The target is thioredoxin domain-containing protein 17 from Parasitengona: MNEITVNSCSELNETLQQKKNEFRKIFILFTGSKDSEGNSWCPDCVKAEPVVKKTITKYSDQPSSLFVTAFVGARDVWKSAENAFRTSKDYRVRCVPTILKYGTSLRLEENQCADESLLEMLLEEE

The starting design is a 66-residue minibinder: QKELIEELREILTADSPKDFIIRFEKVVEENGLSFEFDPSEFSSDNYEERYWKARVYIYELMKKLQ

In silico complex, binder last:
């Protein structure tokens, strides 16, 4: 599975516009940004990270799938009602971590993102 | 509890999303599970979201009961 990282909602929008015709499935992980020391303010995101990385590796031979990691900002940026990920009608992110199958209503939220079987269920959904 | 697990397994063998949802809603009602699963999330206007959320709920419930 191909992987891309973006650091803003604008960058996510541009990436998806460029990539939407290249991939049959696109998944987006919305997760808390890390500080300059690599520390995360988001405990649930920390729990999910190793499980997501491990699970994605099982699908490394799927060239038609894209997994995008979108950093939503530091804690104060994320908590703002004006955060672009929250206000976007395409993503409607309400909590982190969230994994969305782009173009669908299918998502996993919070502790669900740390469940390997739920991750597999989402990634395998046609 | 074992009977509930078996009912949930039978729902997973449903031939269609519509049949799945009908069976799932019956099991939820019969076992008093509505408080653990927000009924507003099963609107008739979005079968894709409803079907997905029901499958996630079944997985989590079976895991808790085991």

The binder's third helix lies across a greasy patch formed by target residues L106, L108, L118, M121 and L122, with binder W52 in the middle. Around the edge, binder E48 hydrogen-bonds to target S105, R55 pairs with E125, and Y59 and K63 meet D115. All structures and binding outcomes here are computed, and none has been measured.

## Step 1: F20T+R55K

The pair ranks higher than the starting design and becomes the parent sequence. Binder K55 does what arginine did, resting against target M121 and forming a salt bridge with E125. Nearby, Y51 gains a hydrogen bond to E125 and E48 reaches T104, while W52 loses L108. Position 20, in helix 2, has no lasting target contact, but its effect can't be separated from the lysine's.

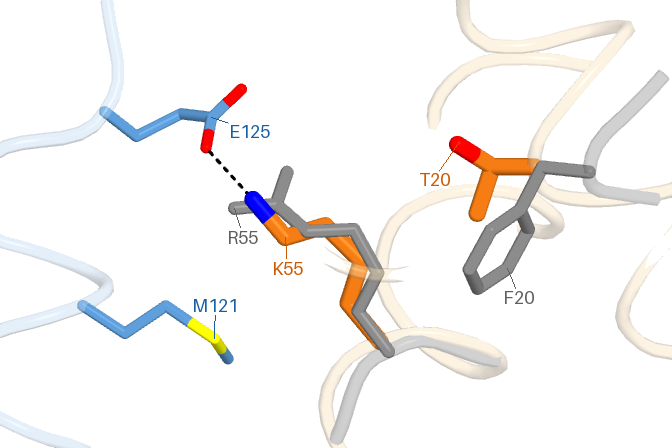
R55K+F20T near target M121 and E125, with old side chains gray, new ones orange and target residues blue. In every panel, a dashed line is a polar contact in that particular model; some don't hold up in repeat predictions, and the text doesn't count them.

## Step 2: E48M+E49D+Y51G+V56M

Predicted affinity falls, so the parent stays. Methionine at 48 cannot make glutamate's hydrogen bonds to target S105, and glycine at 51 has no side chain to offer E125. D49 picks up S105, and M56 trades L118 for L108 and Q112, apparently without making up the loss.

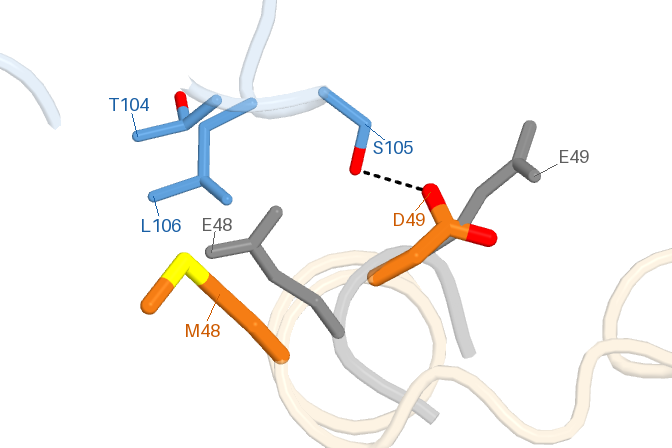
E48M and E49D beside target T104, S105 and L106.

## Step 3: E41W+N46Q+E48N+V56N

This variant ranks far lower and cannot be placed reliably on the target. It removes E41's salt bridge to target R94, shortens the side chain that holds S105, and puts polar asparagine where V56 met L118. Any of these could contribute.

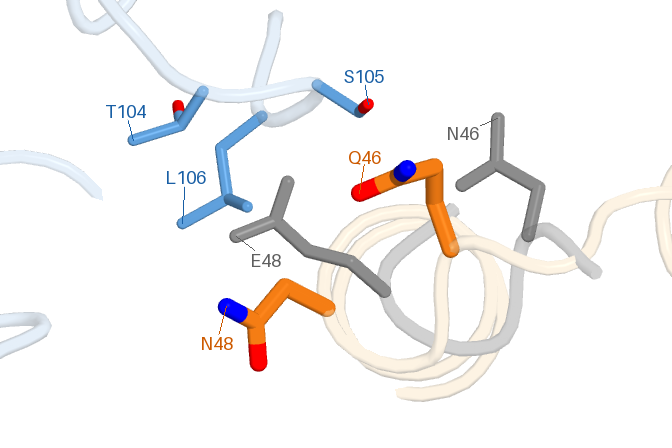
E48N and N46Q laid onto the parent's pose, near target T104, S105 and L106.

## Step 4: Y47I+Y59V

Together these mutations are predicted to be helpful, and both carry forward. Y59 lay along target D115, S117 and L118, whereas valine sits against L118 and M121. A compact hydrophobic group may suit that surface better. Position 47 makes no persistent target contact, though it could matter indirectly.

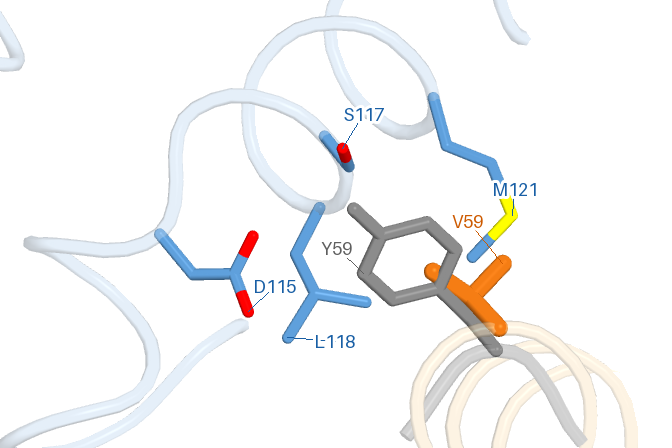
Y59V among target D115, S117, L118 and M121.

## Step 5: K55M+K63Y

Predicted affinity falls sharply. M55 still touches target M121 but has no charge for E125, and Y63 gives up the salt bridge to D115. Losing both charge pairs along this acidic edge is the likely cost, and the parent keeps its lysines.

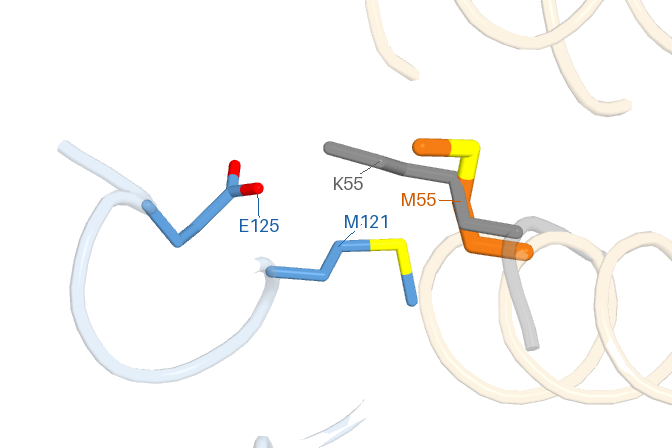
K55M beside target M121 and E125.

## Step 6: E41Y+W52V

The result ranks far lower, with no dependable binding arrangement. E41 has no stable contact in this parent, so suspicion falls on W52V. Tryptophan spans target L106, M121, L122 and E125 and hydrogen-bonds to the backbone of R107. Valine has neither the reach nor the ring NH.

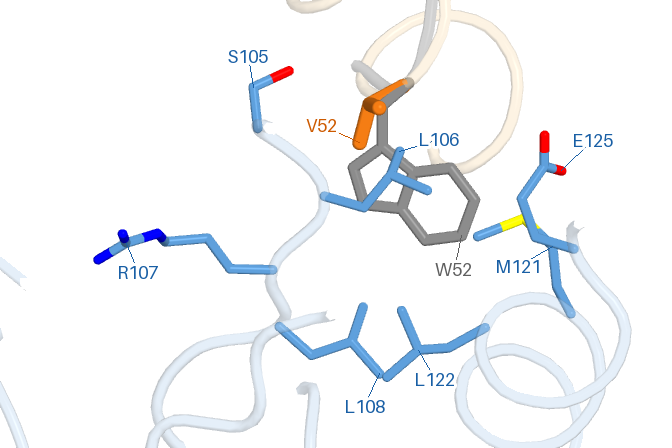
W52V amid target L106, R107, L108, M121 and L122.

## Step 7: V27F+S44D+N46P+E49A

Predicted affinity rises, giving a new parent sequence. In the loop before helix 3, S44 had no regular partner, but D44 forms a salt bridge with target R92. Binder E41 also pairs with R94, and F42 meets R107. F27 and P46 stay clear of the target, and A49 only grazes S105. The loop's better match to this basic patch plausibly explains the gain.

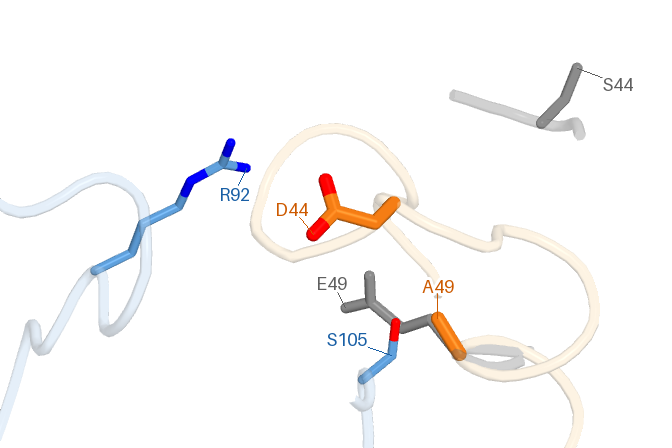
E49A and S44D with target R92 and S105.

## Step 8: A14I+F42P+Y51R+K55M

The ranking is essentially unchanged, and the parent stays. M55 again loses the salt bridge to target E125, but R51 now supplies one in place of tyrosine's hydrogen bond. This suggests the positive charge can come from either helical turn. P42 gives up phenylalanine's contacts with R94 and R107 and just brushes R92, while I14 is off the interface.

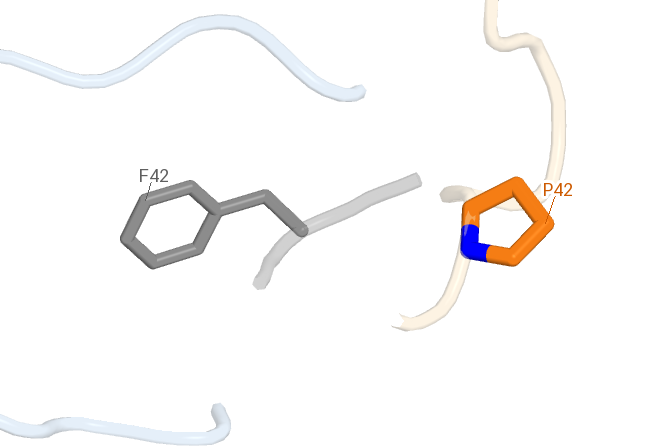
F42P, with the old binder laid onto the new pose and no target residue near enough to draw.

## Step 9: F42S+K55R+V59M+E60Q

This set is predicted to be harmful and is dropped. S42 loses the hold on target R94 and R107. R55 keeps lysine's partners, yet Y51's hydrogen bond to E125 disappears and E48 fits less closely against T104 and S105. Those losses seem to outweigh M59 reaching S117 and Q60 hydrogen-bonding to Q112.

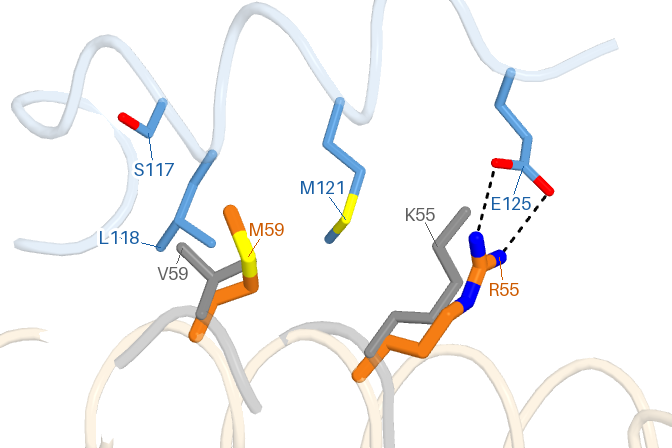
V59M and K55R with target S117, L118, M121 and E125.

## Step 10: D38E+F42P+A49E+E60Q

The combination ranks higher and becomes the parent. P42 leaves target R94 and R107 to settle against R92, and W52 regains L108, although E41 loses its salt bridge. Q60 touches L118 as glutamate did, but removes a negative charge near target D115, which may help. E38 has no regular partner, and E49 remains marginal at S105. No single mutation can take the credit.

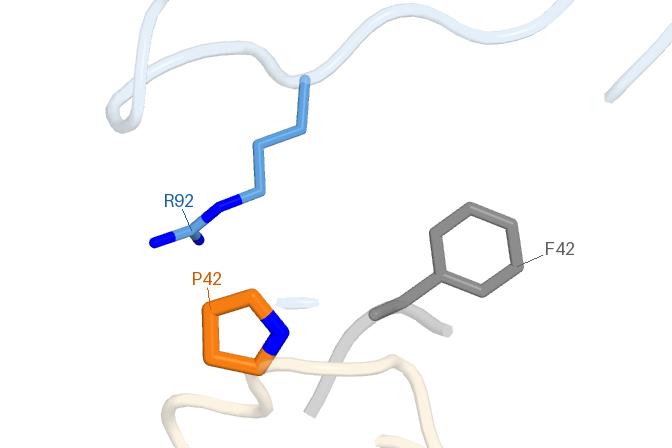
F42P beside target R92, with the old binder laid onto the new pose.

## Step 11: D44N+D45N+E48R+K55Y

Predicted affinity falls steeply, and the model finds no convincing placement. The mutations remove the charges that pair with target R92 and E125, and replace E48's hydrogen-bond acceptors at S105 with a long, positive donor. They also strip acidity from the stretch facing the target's arginines.

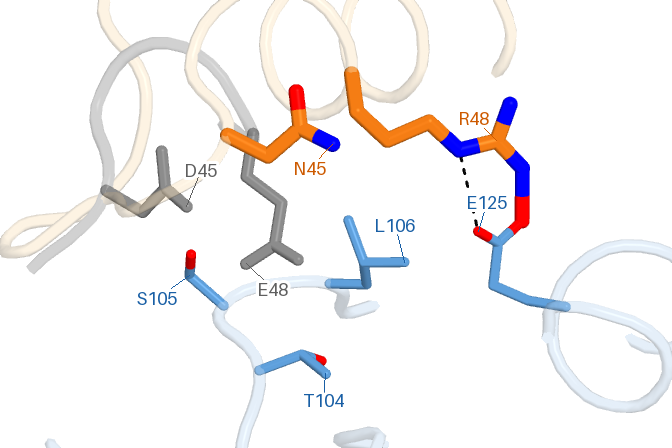
E48R and D45N near target T104, S105, L106 and E125.

## Step 12: E49H+K53Q

These mutations are predicted to be harmless but bring no clear gain, so they are left behind. H49 skims target S105 as glutamate did, and position 53 stays out of contact. The loop adjusts, with E41 and S43 reaching R92 and D44 reaching S105, while E48 loosens slightly there.

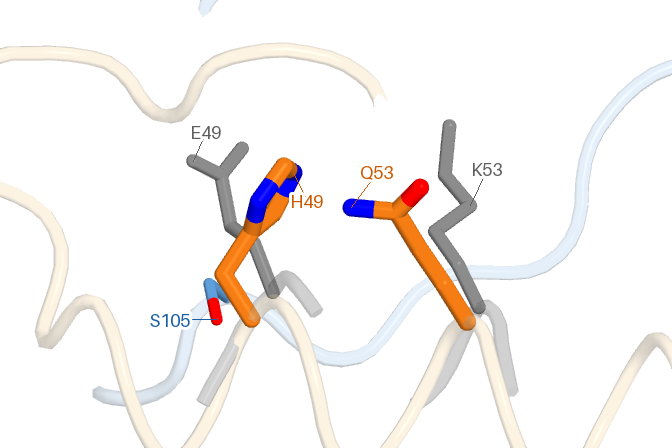
E49H and K53Q with target S105.

## Step 13: P42F+W52K

The variant ranks far below the parent and has no trustworthy bound structure. Earlier parents accommodated F42, which points to W52K. A flexible, charged lysine is a poor substitute for a broad ring lying across target L106, L108, M121 and L122.

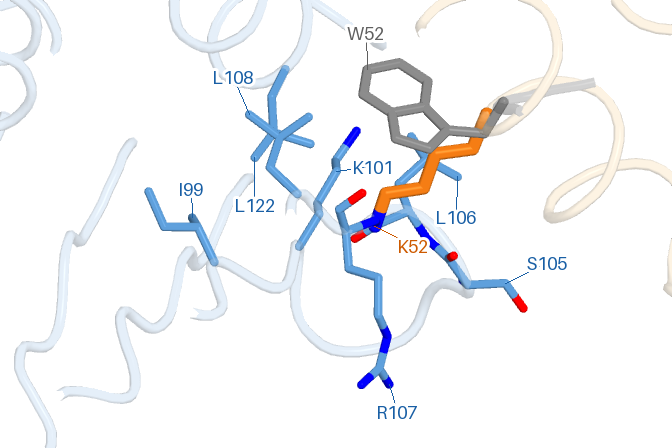
W52K laid onto the parent's pose, among target L106, R107, L108 and L122.

## Step 14: Y51M+K55H

Predicted affinity falls a long way. M51 loses target E125, and the shorter, mostly neutral H55 retains only M121. Unlike in step 8, neither position serves E125. Binder D44's salt bridge and some of E48's close fit go too, suggesting the disturbance spreads.

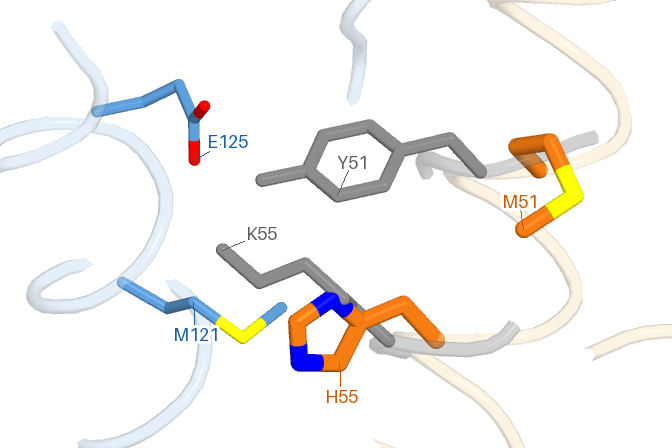
K55H and Y51M facing target M121 and E125.

## Step 15: S40I+Y51R+K55R+V59M

This design ranks about level with the parent, which stays. R51 takes over the salt bridge to target E125, R55 keeps only M121, and M59 covers the same residues as valine. I40 reaches R92 and R107, the loop backbone hydrogen-bonds to R94, and K53 pairs with E109. The loss of D44's salt bridge and a looser E48 may offset these gains.

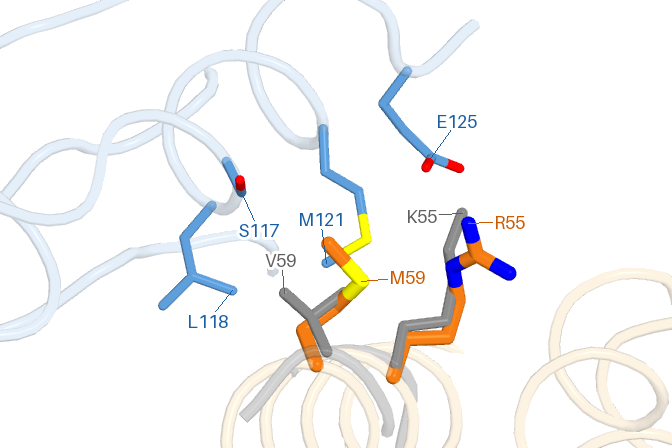
V59M and K55R against target S117, L118, M121 and E125.

## Step 16: S40P+K55R

The pair ranks lower and is not kept. R55 preserves the contacts with target M121 and E125, and P40 loses only a faint touch on R94. E48 sits less snugly against S105, while E49 gains a backbone hydrogen bond there. These small shifts don't clearly explain the drop.

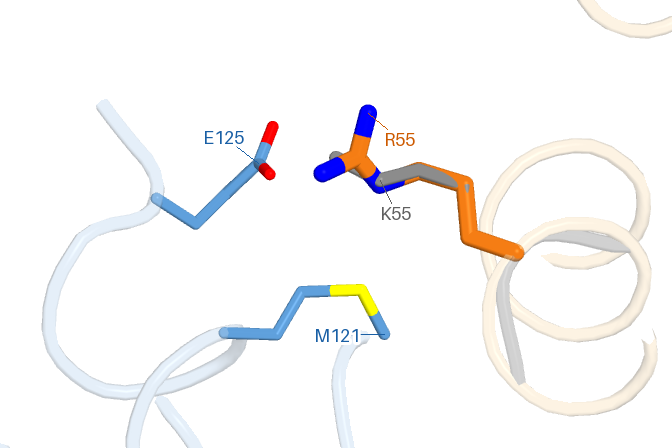
K55R next to target M121 and E125.

## What this target wants

The best design comes from step 10 and ranks far higher than the start, with a confidently predicted interface: QKELIEELREILTADSPKDTIIRFEKFVEENGLSFEFEPSEPSDDPIEERYWKAKVYIVQLMKKLQ

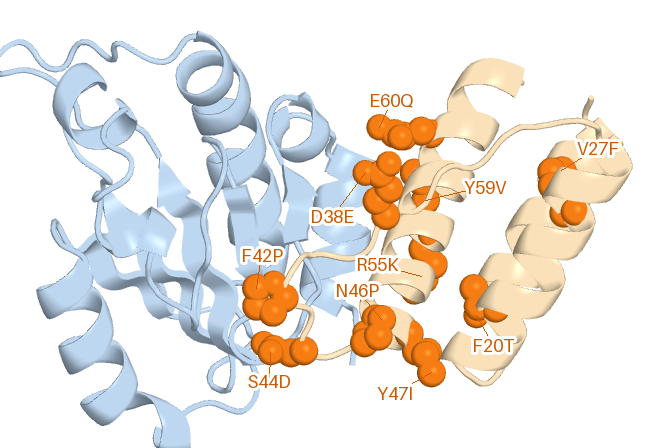
The final complex, with the target pale blue, the binder pale orange and side chains that differ from the start as orange spheres.

The predictions favor tryptophan at binder position 52, covering the target's leucines and M121 while hydrogen-bonding to the R107 backbone. Further along the helix, they favor compact hydrophobic residues at 56 and 59 against L118, with neutral Q60 alongside.

Around that core, the preferred side chains complement the target's polar rim. Binder E48 accepts hydrogen bonds from S105, D44 pairs with R92 with P42 close by, and K63 pairs with D115. Target E125 appears to need a positive partner. K55 supported by Y51 is the favored arrangement, though designs with arginine at 51 hold level.

The predictions argue against putting a small or charged residue at 52, replacing E48, or leaving the acidic edge without positive partners. Position 49 looks more forgiving. Because every step combines mutations, each of these preferences is an inference from the pattern across variants.